# Substitutions in an antibody Fv against a DNA polymerase V subunit

The target was the autoproteolytic subunit of translesion error-prone DNA polymerase V from Bacteroidota, or possibly one domain of it.

Target sequence: MEEALKRRVLDIALPFVNTSIPAGFPTPALDYQEEEIDLSRILQPNPNSSFIIKVKGDSMTDANIPDGCMAVVDRSIRPGTGDIIVAALNGEYTVKRLVKAGRSWVLHPENAFYKPIVITEDCDFQVWGVVTAVIVDMRK

Starting Fv, numbered sequentially along each chain: VH: EVQLVQSGAEVKKPGASVKVSCKASGFIFTSGHIHWVRQRPGQGLEWIGWIDTGKGRTMFDPKFQGKARITVDASISTAYLELSRLRSDDTAVYYCSRNRLLYWGQGTLVTVSS VL: AVVMTQTPLSLPVTLGQPASISCKSSQSLYLGNDVYDLNWFQQRPGQSPKRLIYLNTVRESGVPDRFSGSGSGTDFTLKISRVEAEDLGVYYCWQSYDPVRTFGQGTKLEIK

Computed backbone of the complex, before any changes:
Amino acid sequence: MEEALKRRVLDIALPFVNTSIPAGFPTPALDYQEEEIDLSRILQPNPNSSFIIKVKGDSMTDANIPDGCMAVVDRSIRPGTGDIIVAALNGEYTVKRLVKAGRSWVLHPENAFYKPIVITEDCDFQVWGVVTAVIVDMRK
Amino acid sequence: EVQLVQSGAEVKKPGASVKVSCKASGFIFTSGHIHWVRQRPGQGLEWIGWIDTGKGRTMFDPKFQGKARITVDASISTAYLELSRLRSDDTAVYYCSRNRLLYWGQGTLVTVSS
Amino acid sequence: AVVMTQTPLSLPVTLGQPASISCKSSQSLYLGNDVYDLNWFQQRPGQSPKRLIYLNTVRESGVPDRFSGSGSGTDFTLKISRVEAEDLGVYYCWQSYDPVRTFGQGTKLEIK
Repeated sequence: MEEALKRRVLDIALPFVNTSIPAGFPTPALDYQEEEIDLSRILQPNPNSSFIIKVKGDSMTDANIPDGCMAVVDRSIRPGTGDIIVAALNGEYTVKRLVKAGRSWVLHPENAFYKPIVITEDCDFQVWGVVTAVIVDMRK
Repeated sequence: EVQLVQSGAEVKKPGASVKVSCKASGFIFTSGHIHWVRQRPGQGLEWIGWIDTGKGRTMFDPKFQGKARITVDASISTAYLELSRLRSDDTAVYYCSRNRLLYWGQGTLVTVSS
Repeated sequence: AVVMTQTPLSLPVTLGQPASISCKSSQSLYLGNDVYDLNWFQQRPGQSPKRLIYLNTVRESGVPDRFSGSGSGTDFTLKISRVEAEDLGVYYCWQSYDPVRTFGQGTKLEIK
């Protein structure tokens, strides 16, 4: 199996606020607690099988996966219906929701402009992995 | 969690215009589509159209061409439905929705009466 | 435009019994391998609509398995294997194949 990117694994412990924060602005002062969260373990629970890709295209925008974001992909997860996957389809990679419809597998876009793609016997289709996290840079 | 919160009920006279808002949260607003759906009293659902919130492209059912206009204000994560030259049969609840109508706003009643 | 025709428009039911709602499209919604770009919605009294089924046969998360969609050609069916009180309301088919989306007229499911 070819990998899209070389993987780096870092242990990053960040302070964790264990109280839900209302979406309103301005927010009351946070009640900072001494809990920590290991960002590496959250993003890569299986670090030996996970890698990061940069998403190209807009077919998953309704699922909060915009063009140019980073996706964490785990090759060890057996893909099932409802999973967002990275796959090669007829020589091109794609990111879609995998859906079982009757006896057929369907690559379902999360964007109203695009039609679902039914996987047929004529397709050259190979799953690279299941998307487990998405990172979007909100400051750029 | 995706939320769509619509503006409050409106009462209008025939010939006026109305602008219904749909404030979105829980997703990247400049990414994806917002749909608008009408339901007249005691009647079924009618799809009006959608807007791609990032690119500004729209699609309408032909019966709403020239009647409906869909716009966005990305700075406040809000989509709008504007209806012009209102008639009494435009009285309806107007819904906004996202993701092939998976998520729905609460609806906005627009009443058109003389 | 794709015309979606539902029958019946009103369906009296007895709780605990099956119910069946038909939807016909004026054009093909076919995506291949017996998959169709057809959706079913439920609207309970006083509530916003809720998507039940997409791709003709795929239930949304949290939708009970007593709901099933089927169909071939341009004819589609929503079945409820055992009607419960919470199932009362109006059901709509909706096609998402054509760029101009269209609903059926709705079928009101009500107690006999």

All structures were computer models, and all effects on binding were predicted from them rather than measured.

## Design 1: VH G26R + VH G32P + VL G32L

Three CDR glycines were replaced in the starting Fv, which served as the first baseline. VH G26 had grazed target N64, VL G32 had grazed target V118, and the backbone of VH G32 had hydrogen-bonded to target T61.

The design was predicted to bind far more weakly, and no reliable pose emerged. Glycine permits backbone angles that other residues resist, and proline lacks an amide hydrogen, so loop distortion was plausible. No single substitution could be blamed.

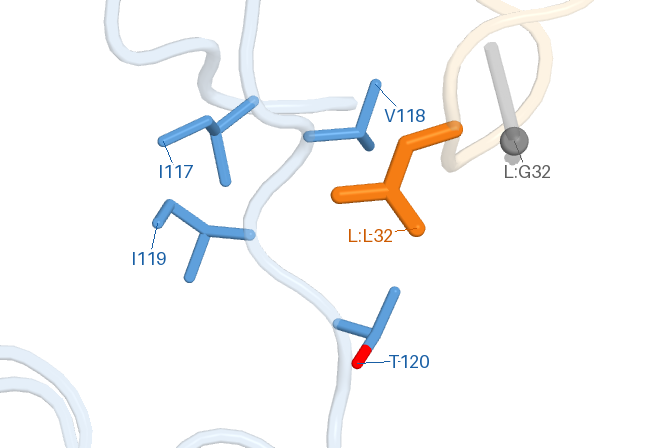
VL G32L is overlaid on the baseline pose near target I117, V118, I119 and T120, with the old side chain gray, the new one orange and target residues blue. The close-ups each come from a single predicted structure, whose polar contacts are dashed; a bond that most other predictions lack is treated as absent in the text.

## Design 2: VH R57Y + VH R98A + VL Y97A

In CDR-H3, VH R98 had packed against target D62, formed a salt bridge with it and hydrogen-bonded to the backbone of target T61. VH R57 had only brushed target F113, while VL Y97 had rested against target K115.

Predicted binding was much weaker than the baseline's, and the complex could not be modelled with confidence. The alanines removed both a charge pair and an aromatic surface, either of which may have mattered.

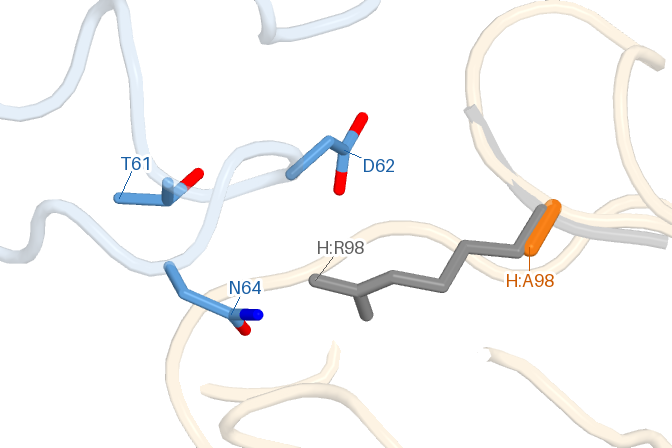
VH R98A is shown with target T61, D62 and N64.

## Design 3: VL T57S

VL T57, in CDR-L2, had made glancing contact with target A101 and G102.

The serine design was predicted to bind about as tightly as the baseline, which was retained. Serine made the same light contacts, suggesting that the threonine methyl group contributed little.

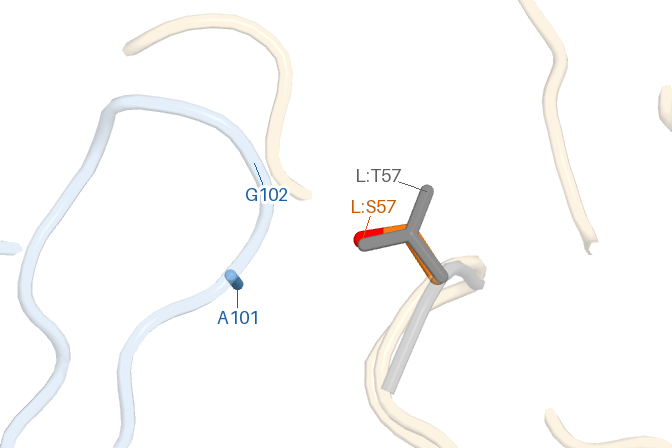
VL T57S is shown beside target A101 and G102.

## Design 4: VH R98S

Here VH R98, the partner of target T61 and D62, was replaced alone.

The design was predicted to bind more weakly, with no dependable pose. Serine, like the earlier alanine, was short and uncharged, so the site probably needed arginine's reach and positive charge to engage the target aspartate.

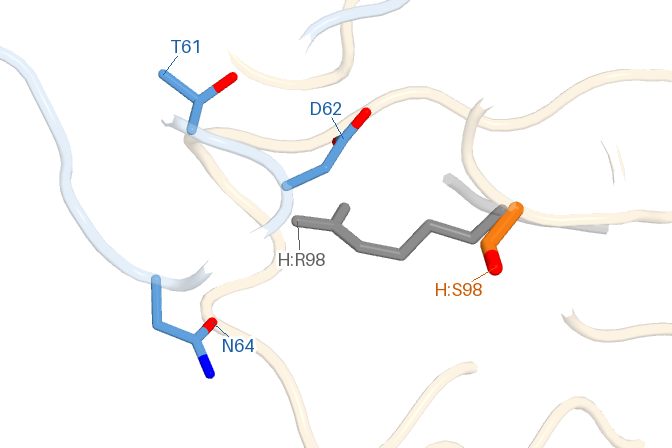
VH R98S is shown with target T61, D62 and N64.

## Design 5: VH I28T + VL L55Y + VL R101K

VL L55, in CDR-L2, had nestled against a largely nonpolar patch of target V99, A101, V106, H108 and P116. VH I28 had packed against target P66 and V136, with a backbone hydrogen bond to target N64. VL R101 had hydrogen-bonded to the backbone of target A112.

Together, these substitutions were predicted to weaken binding greatly, and the pose was uncertain. Threonine offered less nonpolar surface, tyrosine added bulk, and lysine had fewer hydrogen-bond donors, but their effects could not be separated.

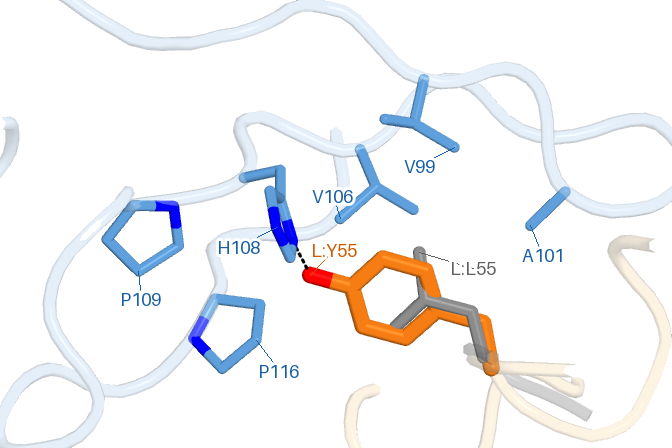
VL L55Y is shown among target V99, A101, V106, H108, P109 and P116.

## Design 6: VL P99Q

VL P99, in CDR-L3, had made no consistent contact with the target.

With glutamine there, the Fv was predicted to bind more tightly and became the new baseline. VL Q99 hydrogen-bonded to the backbone of target F113, and the backbone of VL Y97 gained a hydrogen bond to target K115. The longer polar side chain probably reached an available partner, while removing the proline ring may have let the loop settle closer.

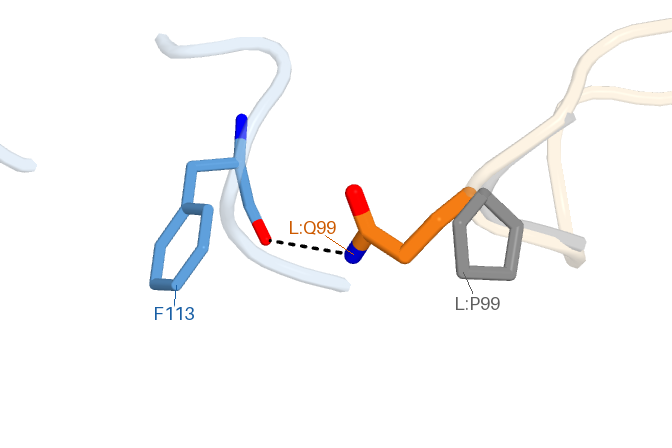
VL P99Q is shown next to target F113.

## Design 7: VL Y54T + VL L55M + VL Y97Q

The framework residue VL Y54 had lain against target V99 and H108, beside VL L55 on the nonpolar patch. VL Y97 had held target K115 through packing and its backbone hydrogen bond.

The combination was predicted to bind far more weakly and yielded no trustworthy pose. Losing two aromatic rings and exchanging branched leucine for flexible methionine may have loosened the packing, although the individual costs were unknown.

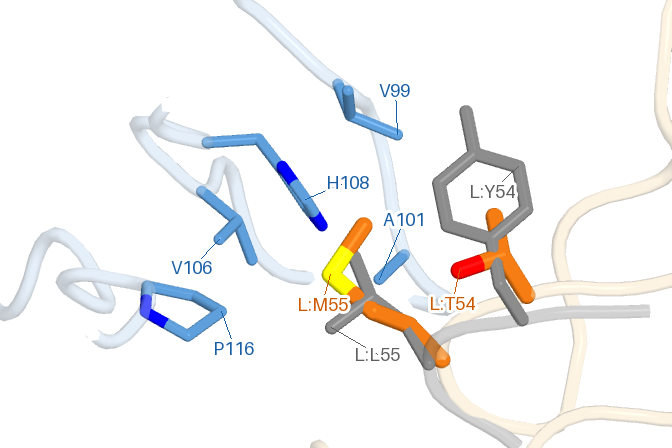
VL L55M + VL Y54T are shown with target V99, A101, V106, H108 and P116.

## Design 8: VH N99F

VH N99, in CDR-H3, had packed against target D62 and hydrogen-bonded to target E110.

Much weaker binding was predicted, and the model found no convincing placement for the Fv. A large ring with no hydrogen-bonding groups was probably a poor substitute for a compact amide between two acidic residues.

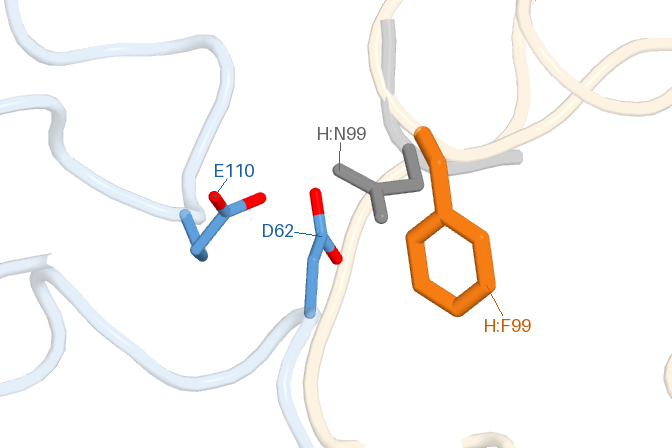
VH N99F is shown with target D62 and E110.

## Design 9: VH H33L + VH K55H + VL V35E

VH H33 had touched target A112 and made a backbone hydrogen bond to target D62. VH K55 had formed a salt bridge with target D58, and VL V35 had packed against target A101, V106 and V118.

This design was predicted to bind far more weakly than the baseline, and its pose was unresolved. Mostly neutral histidine would be unlikely to preserve the salt bridge, and glutamate would be costly to bury among nonpolar residues. The leucine may also have contributed.

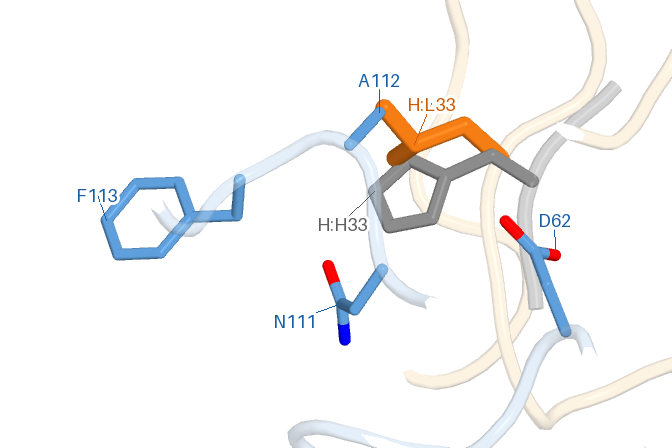
VH H33L is overlaid on the baseline pose near target D62, N111, A112 and F113.

## Design 10: VL L55F

VL L55, which had fitted against target V99, A101, V106, H108 and P116, was now changed alone.

Phenylalanine was predicted to make the Fv bind much more weakly. Yet it touched the same residues, while VH H33 gained contacts with target N111 and VH R100 with target H108. The contacts therefore did not explain the loss. Since the tyrosine and methionine designs had also fared poorly, the patch may have required leucine's particular shape.

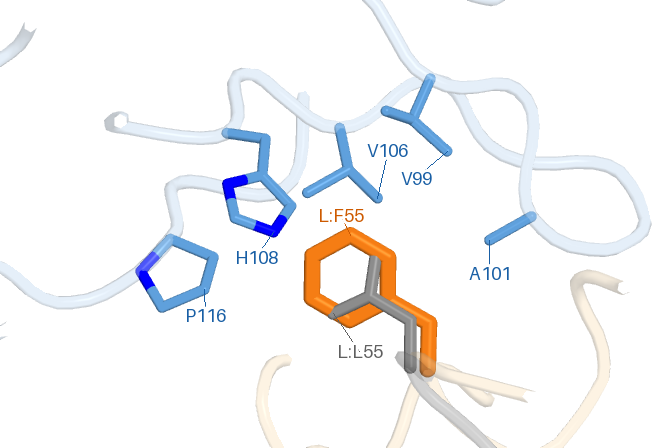
VL L55F is shown against target V99, A101, V106, H108 and P116.

## Design 11: VL D34G + VL S96T + VL D98E

VL D34 lay in CDR-L1, and VL S96 and VL D98 in CDR-L3. None had touched the target consistently.

The design was predicted to bind more tightly, and all three substitutions passed into the baseline. Of the new residues, only VL E98 reached the target, just brushing K115. Elsewhere, VH R98 gained a hydrogen bond to the backbone of target D62, while VH R100 packed against target H108 and hydrogen-bonded to the backbone of target P109. The benefit was probably indirect, perhaps through loop positioning, and could not be assigned to one substitution.

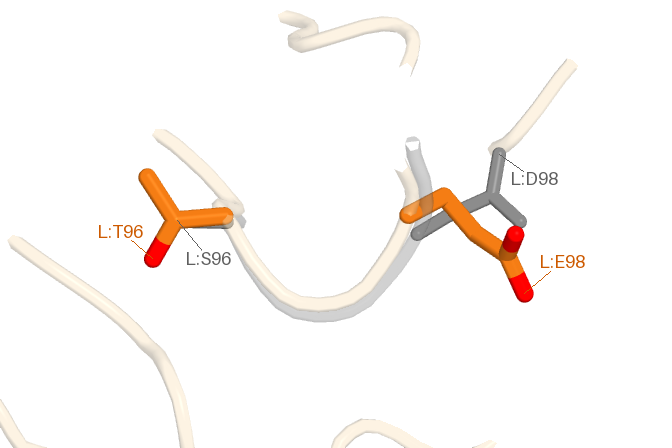
VL D98E + VL S96T are shown with no target residue close enough to be drawn.

## Design 12: VH G26N + VH N99S + VH R100K

In the updated baseline, VH G26 had grazed target N64 and VH N99 had packed against target D62. VH R100 had contacted target H108 and P109 and formed a salt bridge with target E110.

The prediction was for weaker binding. VH N26 made no lasting contact, VH S99 only skimmed target D62, and VH K100 lay against target H108 and A112 without the salt bridge. VH R98 also lost its hydrogen bond to the D62 backbone. A looser hold on that target residue was a plausible cause, though no substitution was isolated.

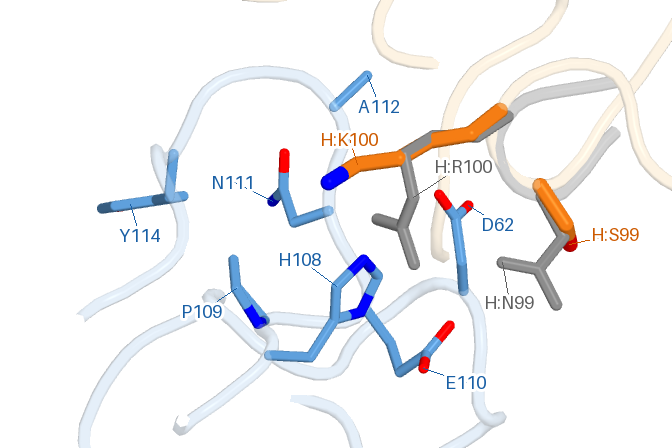
VH R100K + VH N99S are shown with nearby target residues, including D62, H108, E110 and A112.

## Design 13: VH N99T + VL G32S + VL Y97R

VH N99 had rested on target D62, VL G32 had lightly touched target V118, and VL Y97 had made its backbone hydrogen bond to target K115.

The Fv was predicted to bind far more weakly, without a credible pose. Arginine might have been repelled by target K115, serine might have constrained CDR-L1, or threonine might have disturbed CDR-H3.

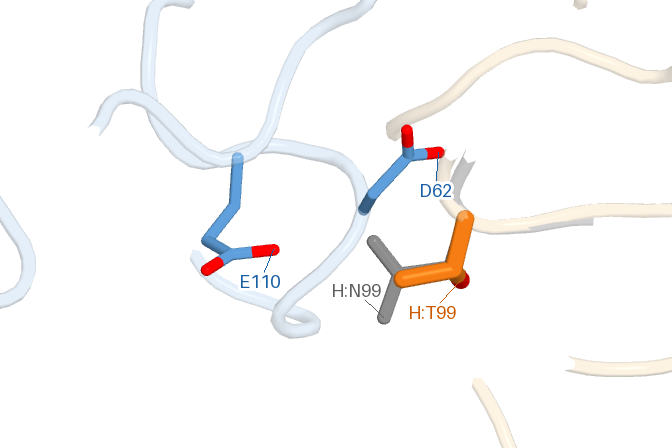
VH N99T is overlaid on the baseline pose near target D62 and E110.

## Design 14: VH N99T

The same substitution at VH N99, the neighbor of target D62, was next made alone.

It too was predicted to bind more weakly, though less severely than the combination. Threonine made only marginal contact with target D62 and E110, and the flanking VH R98 and VH R100 lost hydrogen bonds to the backbones of target D62 and P109, respectively. Taken with the phenylalanine and serine designs, this suggested that asparagine's shape and amide helped position CDR-H3.

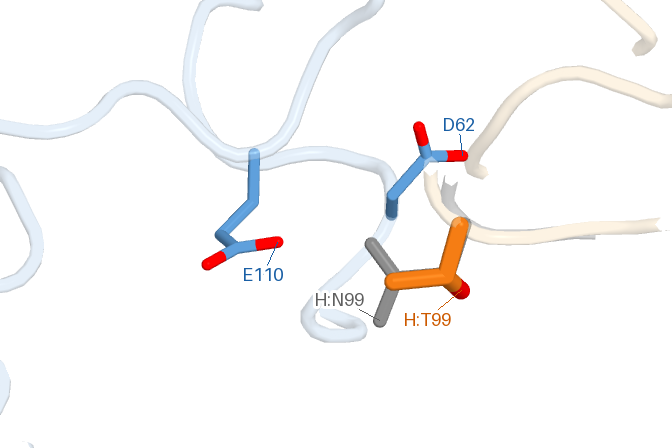
VH N99T is shown with target D62 and E110.

## Design 15: VH R100D

VH R100 had packed against target H108, hydrogen-bonded to the backbone of target P109 and paired with the charge of target E110.

The aspartate design was predicted to bind more tightly and replaced the baseline. VH D100 gave up those interactions and only grazed target D62 and A112. However, VH N99 gained a hydrogen bond to the D62 backbone, VL D37 packed against target P116, and VL Y97 regained its packing against target K115. The aspartate's own contacts did not explain the gain. A shorter side chain may have let neighboring residues seat better, an effect not seen in the design with the still lengthy lysine.

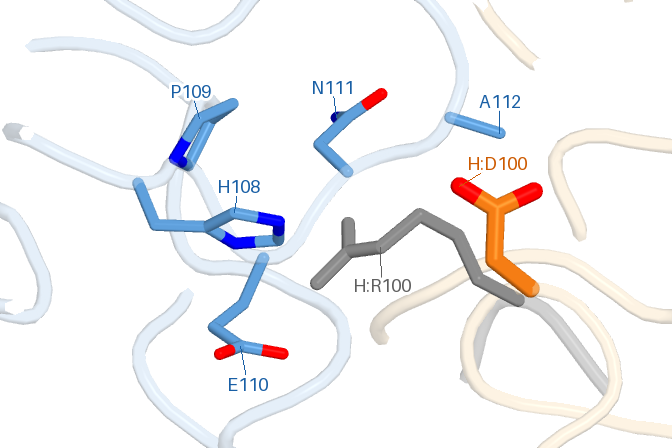
VH R100D is shown near target H108, P109, E110, N111 and A112.

## The resulting Fv

Design 15 was the best overall, carrying VH R100D + VL D34G + VL S96T + VL D98E + VL P99Q. It had a confidently modelled interface and was predicted to bind far more tightly than the starting Fv.

Final sequence: VH: EVQLVQSGAEVKKPGASVKVSCKASGFIFTSGHIHWVRQRPGQGLEWIGWIDTGKGRTMFDPKFQGKARITVDASISTAYLELSRLRSDDTAVYYCSRNDLLYWGQGTLVTVSS VL: AVVMTQTPLSLPVTLGQPASISCKSSQSLYLGNGVYDLNWFQQRPGQSPKRLIYLNTVRESGVPDRFSGSGSGTDFTLKISRVEAEDLGVYYCWQTYEQVRTFGQGTKLEIK

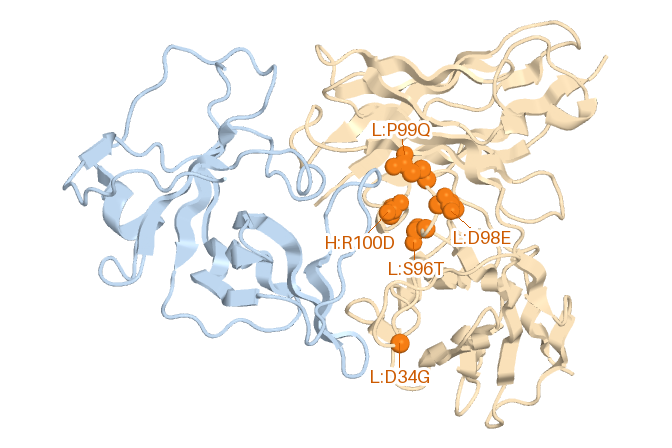
The whole final complex is shown with the target pale blue, the Fv pale orange and the side chains that differ from the start as orange spheres.

## What the predictions favored against this target

At target D62, the predictions favored a long, positive arginine at VH 98 and a compact asparagine at VH 99. At the nonpolar patch around target V99, A101 and V106, they favored leucine at VL 55, flanked by VL V35 and VL Y54. Along the target loop from A112 to P116, they favored a polar glutamine at VL 99 to reach the F113 backbone, with VL Y97 against K115. VH K55 kept its salt bridge to target D58, but like VL V35, VL Y54 and VL Y97, it was never changed alone, so its importance was less certain.

The changes to avoid were shortening VH R98, replacing VH N99 with a ring or a small hydroxyl residue, and putting an aromatic side chain at VL 55. Predicted binding improved instead through substitutions beside these anchors, including the short aspartate at VH 100, even at the cost of a salt bridge.